# Side-chain swaps in a nanobody against a DUF3052 protein

The target is a DUF3052 domain-containing protein from the Terrabacteria group.

Target sequence: MVDSPLIKKLCIKSGQRMIIINPPVGYMDLLGALPEGVELATELEGTFDFIHLFVQTISELENFAPKVISALKYDGMLWIAYPKRTSKVKTDIYRDVGWDVIENAGLRGVSQIAINDVWSALRFRPAERVGK

Starting nanobody, numbered sequentially along the chain: QVQLVESGGGLVQPGGSLRLSCAASGRYFAVYMMNWVRQPPGKGLEWVSGIGYDSSKTTYADSVEGRFTIIRDNDKKMVYLQMTSLKTEDTAVYYCARTPYHRRRLEYEGQGTQVTVSS

Computed backbone of the complex, before any changes:
Amino acid sequence: MVDSPLIKKLCIKSGQRMIIINPPVGYMDLLGALPEGVELATELEGTFDFIHLFVQTISELENFAPKVISALKYDGMLWIAYPKRTSKVKTDIYRDVGWDVIENAGLRGVSQIAINDVWSALRFRPAERVGK
Amino acid sequence: QVQLVESGGGLVQPGGSLRLSCAASGRYFAVYMMNWVRQPPGKGLEWVSGIGYDSSKTTYADSVEGRFTIIRDNDKKMVYLQMTSLKTEDTAVYYCARTPYHRRRLEYEGQGTQVTVSS
């Protein structure tokens, strides 16, 4: 089975325990079939290999961050999606603006992808793991 | 810049109780694990207790488990250490410390608070 382009871009791997938080309508169809053995959780409880969070504002990001950060395994996969500047969605988050709450947890942005015309996503890793 | 200010220490008899407080400054208190560490006279720092952001995970050194309780209040940006059944070996300067969840490093800058347990 060939993974969708978005599955490959997000690096979703078989056997991961993952959660997707606040996805826009239709996101699961866009994402397509998940790799074999992926457990897609419905509640943010326990520890996760992969967390995919959608936020529109810094305030929303700051509200979710403590629980998301504490639930992510060390050097787990963290993607935070936010609206593109070219979308009509109002936002105060940009590629280089609004990430202080995440960075204070010891994480640094390492790559960005386009999800679609509305959403970008930024991947985070522990600062000490950047370049490895 | 983080600021952690410890208070509540004092002189207490063996078997007594104290509650230590740690006031944190800064916007992002909730994204850190919080810890107490202590330095007994003439010894190095030793870890005492830790607590996760929502109080769901608490951990204790064997020497204090069952006697000390760590508590956190994210709204007030406070961490407490409720100490009971105090022993002379608990005599130390106690420091509040934080750990970024994804950096694996204790950070502390306060002057600490002295706890002295003696008859």

Every structure and effect here is computed rather than measured, with outcomes drawn from comparing predicted interfaces.

## 1. R27Y, A30Y and R104V

In the starting template, the binder's CDR1 loop has R27 salt-bridged to target E62 and A30 against target P66, while R104 in CDR3 rests on target Y74. Do R27Y, A30Y and R104V together hurt or help binding?

Prediction: They hurt badly, and the variant cannot be placed reliably. Losing the charge pair may contribute, but no single swap can be blamed.

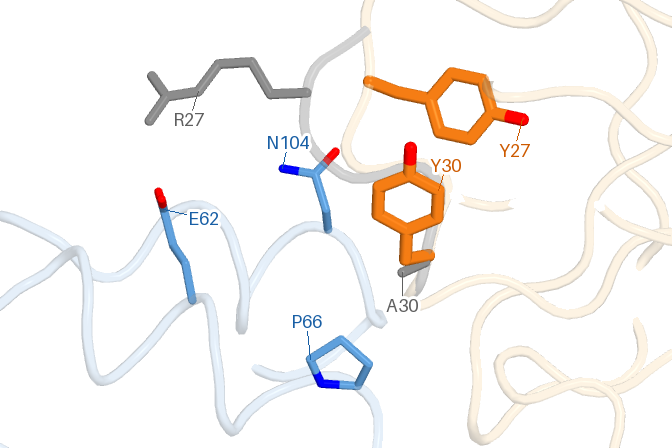
A30Y and R27Y overlaid on the template's pose, with old side chains gray, new ones orange and target E62, P66 and N104 blue. The close-ups each come from a single predicted structure, whose polar contacts are dashed; the text follows the consensus of the predictions, so the two can differ.

## 2. Y32Q

Binder Y32, in CDR1, lies against target N104 and hydrogen-bonds to its side chain and backbone. Does Y32Q tend to improve or spoil binding?

Prediction: It tends to spoil it severely, leaving no dependable pose. Glutamine can also hydrogen-bond, so tyrosine's reach and flat ring are probably what this site needs.

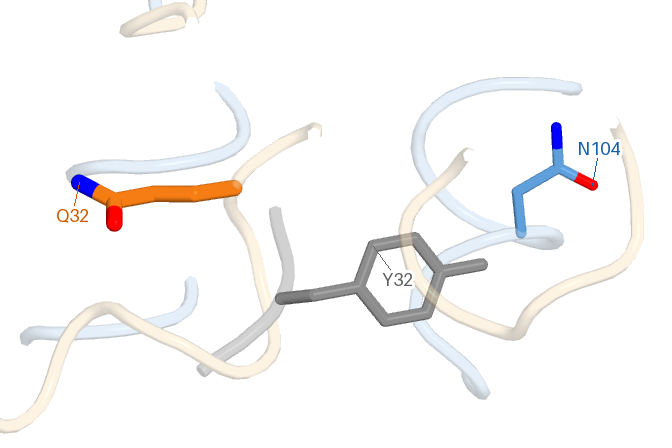
Y32Q beside target N104.

## 3. R27V and Y32L

Binder R27 pairs with target E62, and binder Y32 bonds to target N104. Do R27V and Y32L favour or disfavour binding?

Prediction: They strongly disfavour it. The new contacts are uncertain, but neither hydrocarbon side chain can form a salt bridge or hydrogen bond, which plausibly matters beside these polar partners.

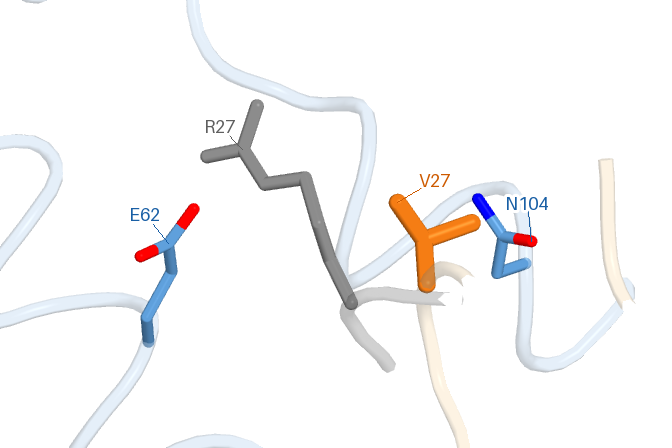
R27V overlaid on the template's pose near target E62 and N104.

## 4. Y28L, Y101L and R104F

Binder Y28 hydrogen-bonds to target E62 and also lies against target D100, V101 and N104. In CDR3, Y101 covers target I69 and S70, and R104 meets target Y74. What verdict do Y28L, Y101L and R104F earn?

Prediction: Unfavourable; expected binding falls sharply, and no clear pose emerges. Leucine may be a poor substitute for broad tyrosine rings, though R104F could also contribute.

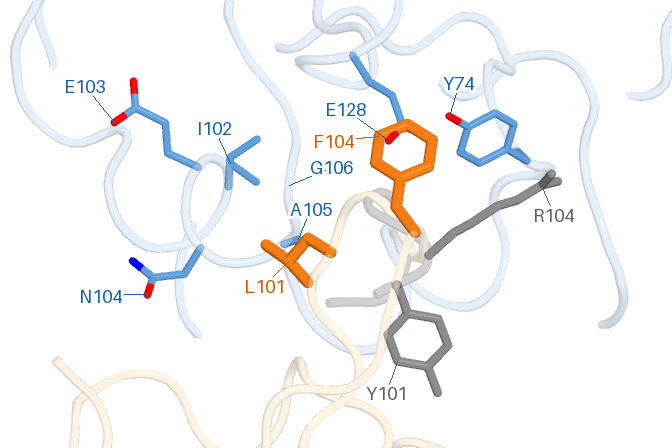
Y101L and R104F on the template's pose, with target residues including Y74, A105 and E128.

## 5. Y28P, Y32N and Y53M

Binder Y28 and Y32 both meet target N104, with Y28 also bonding to target E62. Y53, in CDR2, leans on the target helix at P66, K67 and S70. Do Y28P, Y32N and Y53M hurt or help?

Prediction: They hurt modelled binding greatly, and the binder's placement becomes unclear. Removing these rings together probably strips away much of the surface that fits the target's helices.

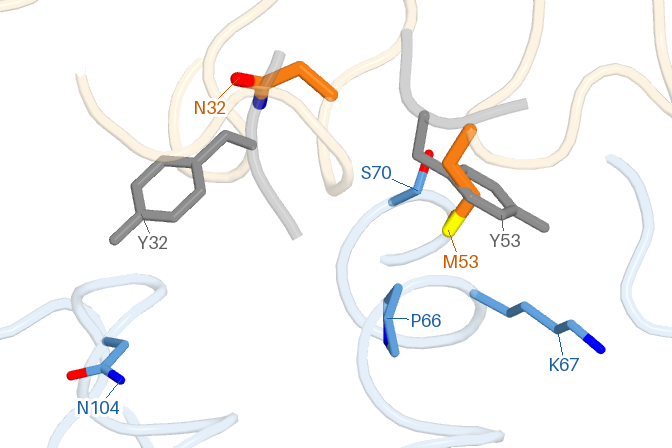
Y53M and Y32N with target P66, K67, S70 and N104.

## 6. A30Q and H102Y

Binder A30 touches target P66. In CDR3, H102 sits against target L72 and L107, hydrogen-bonds to the backbone of target I69, and bonds backbone to backbone with target A105. Are A30Q and H102Y likely to improve or spoil binding?

Prediction: They are likely to spoil it badly, with no trustworthy pose. Tyrosine may be too long to reproduce histidine's bond to I69, although its effect is not separated from that of A30Q.

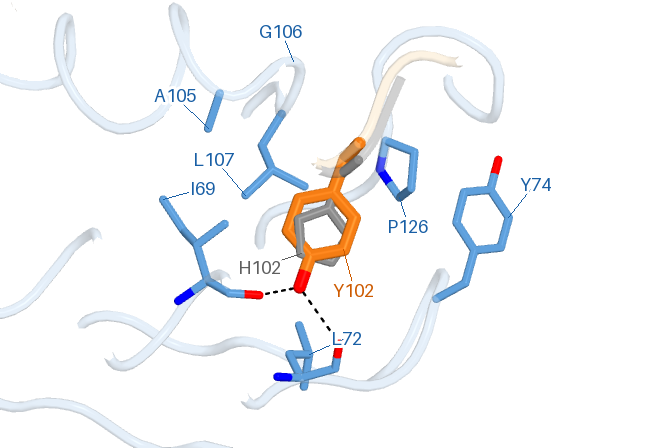
H102Y among target residues including I69, L72, A105 and L107.

## 7. S55P, P100K and R105E

Binder P100, in CDR3, rests on target A105, whereas binder S55 and R105 have no lasting target contact. Do S55P, P100K and R105E favour or disfavour binding?

Prediction: They heavily disfavour it, and the contacts cannot be read reliably. Adding a proline to CDR2, removing one from CDR3 and reversing a charge could all disturb loop shape.

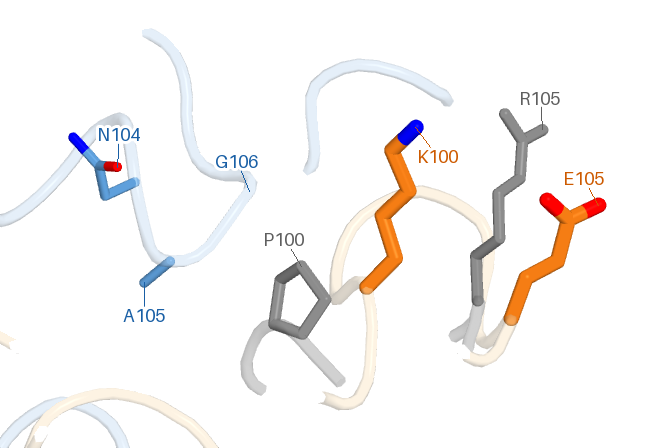
P100K and R105E on the template's pose near target N104, A105 and G106.

## 8. P100M

What is the verdict on P100M alone, which replaces the binder proline lying against target A105?

Prediction: Unfavourable; computed binding drops steeply, without a settled pose. Methionine is also nonpolar, which suggests that proline's compact shape or backbone restraint is what counts.

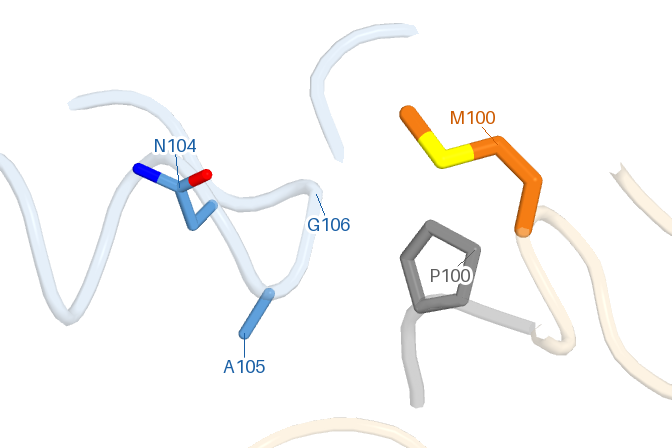
P100M on the template's pose beside target N104, A105 and G106.

## 9. R27V and P100S

Binder R27 offsets the charge of target E62, and binder P100 touches target A105. Do R27V and P100S hurt or help binding?

Prediction: They hurt it greatly, leaving the arrangement unresolved. Serine might loosen CDR3 while valine forfeits the salt bridge, but their shares are unknown.

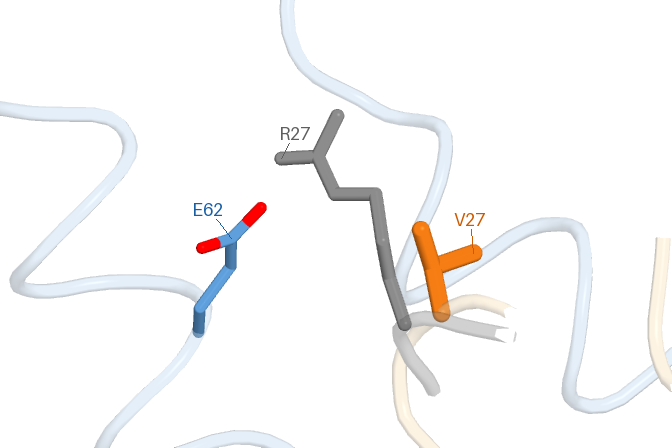
R27V on the template's pose beside target E62.

## 10. Y28G

Binder Y28 nestles among the target's helical residues E62, D100, V101 and N104, hydrogen-bonding to E62. Does Y28G tend to improve or spoil binding?

Prediction: It tends to spoil it, clearly though less drastically than the preceding variants. The pose is uncertain, but glycine has no side chain to fill that space, a likely source of the loss.

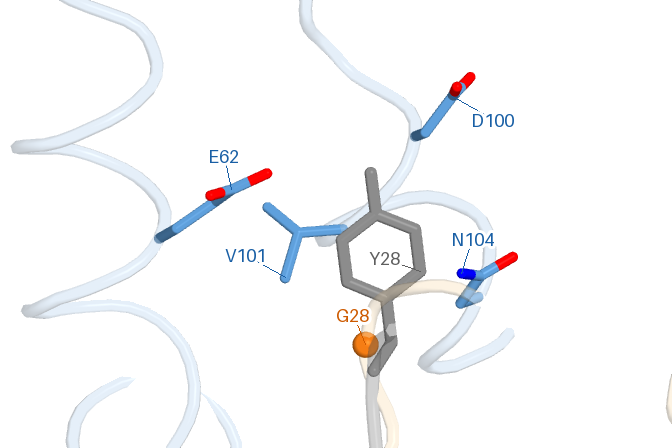
Y28G with target E62, D100, V101 and N104.

## 11. H102Y and E107G

Binder H102 bonds to the target backbone at I69 and A105, while binder E107 makes no persistent target contact. Do H102Y and E107G favour or disfavour binding?

Prediction: They strongly disfavour it, and no convincing pose results. Both variants carrying H102Y fare poorly, hinting that the site prefers the smaller ring, though neither tests that swap alone.

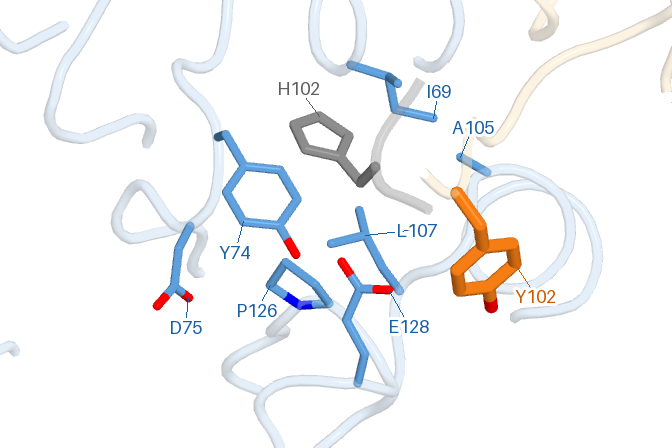
H102Y on the template's pose, with target residues including I69, Y74, A105 and L107.

## 12. R103A

Binder R103, in CDR3, only grazes target A105, G106 and E128. What verdict does R103A earn?

Prediction: Favourable; modelled binding rises greatly, and this variant becomes the template. A103 just brushes target A105, and binder Y53 loses its contact with target K67. These contacts do not explain the gain. Perhaps shedding a long, charged side chain from a run of arginines lets the loop settle.

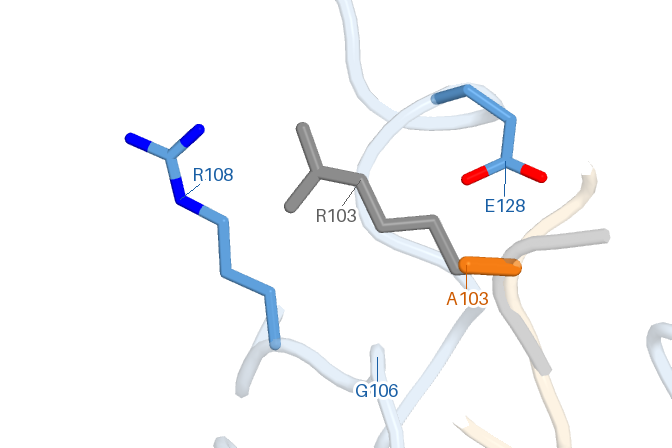
R103A near target G106, R108 and E128.

## 13. Y101V

In the template, now carrying A103, binder Y101 lies across target I69 and S70. Does Y101V hurt or help binding?

Prediction: It hurts severely, so Y101 stays. No reliable pose is found, but short, branched valine probably cannot cover the helix as the aromatic ring does.

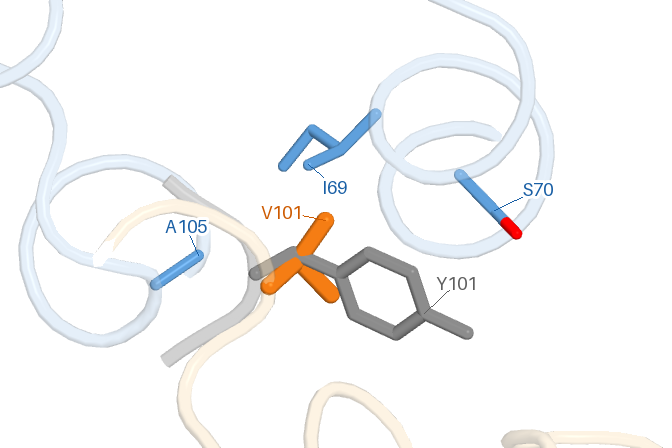
Y101V with target I69, S70 and A105.

## 14. R27K, A30R and Y53F

Binder R27 forms a salt bridge with target E62, while binder A30 and Y53 both touch target P66. Do R27K, A30R and Y53F tend to improve or spoil binding?

Prediction: They tend to improve it, and all three join the template. K27 only skims target E62, while R30 and F53 keep the contact with P66. The contacts offer no clear explanation. A longer side chain at 30 may cover P66 better, but no swap can be credited individually.

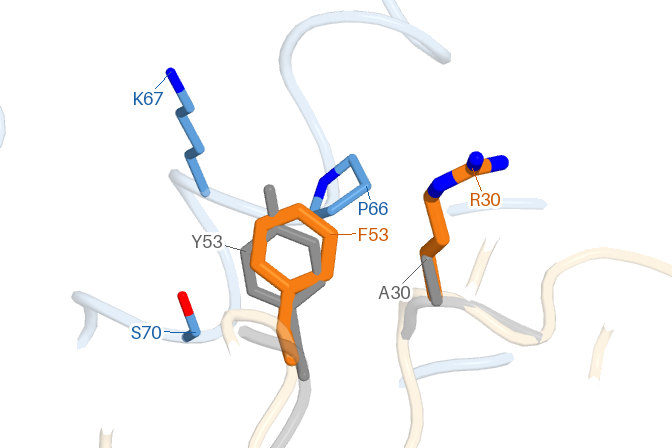
Y53F and A30R beside target P66, K67 and S70.

## 15. R30Y and F53W

The template's R30 and F53 both rest against target P66. Do R30Y and F53W favour or disfavour binding?

Prediction: They favour it, and both are kept. Each still lies against P66. Y30 adds a hydrogen bond to the backbone of target E62, while W53 reaches target K67 and hydrogen-bonds to target S70. Binder V31 loses contact with target N104 and A105. Large rings bearing hydrogen-bond donors probably suit this partly polar helix well enough to outweigh that loss, although the two swaps are only tested together.

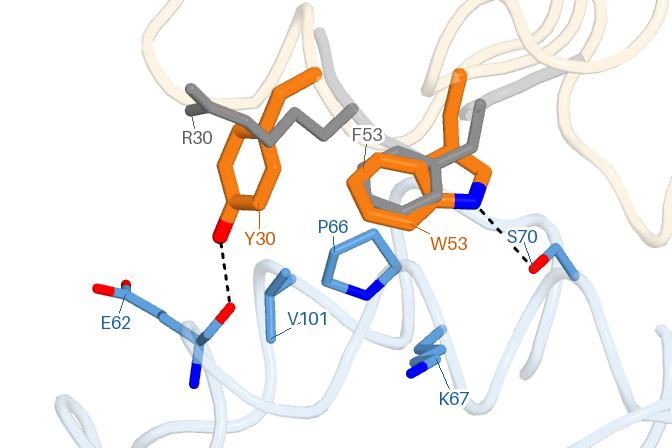
F53W and R30Y with target E62, P66, K67, S70 and V101.

## Which design comes out best?

Variant 15 does, carrying R27K, A30Y, Y53W and R103A relative to the start. Its predicted binding is far better than the starting nanobody's, and its interface is modelled with confidence. In this final complex, binder K27 forms a salt bridge with target E62.

Final sequence: QVQLVESGGGLVQPGGSLRLSCAASGKYFYVYMMNWVRQPPGKGLEWVSGIGWDSSKTTYADSVEGRFTIIRDNDKKMVYLQMTSLKTEDTAVYYCARTPYHARRLEYEGQGTQVTVSS

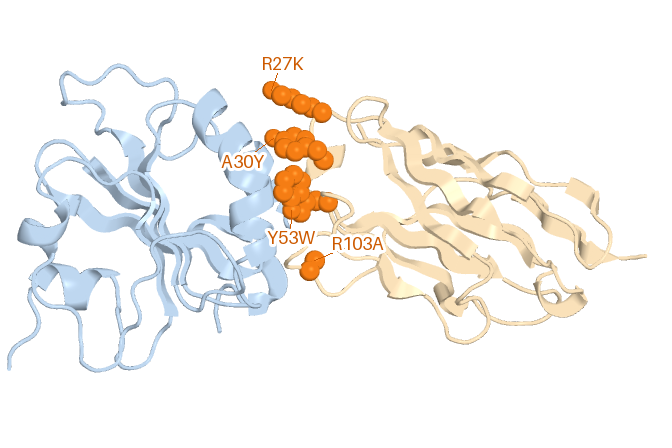
The whole final complex, with the target pale blue, the binder pale orange and side chains that differ from the start as orange spheres.

## What does this target want from a binder?

The predictions favour aromatic side chains against the target's helices. Single swaps support keeping binder Y28 between target E62 and the D100–N104 stretch, binder Y32 on target N104, and binder Y101 on target I69 and S70. Around target P66, the preferred pair is binder Y30 and W53, which combine broad contact with hydrogen bonds.

In CDR3, the predictions favour proline at 100 against target A105, and alanine over arginine at 103. Evidence from combined swaps, which is less direct, also supports histidine at 102 for bonding to the target backbone, arginine at 104 against target Y74, and a positive residue at CDR1 position 27 near target E62.

They argue against trading the tyrosines at 28, 32 and 101 for smaller, nonaromatic residues, replacing P100 and, more tentatively, enlarging H102 to tyrosine.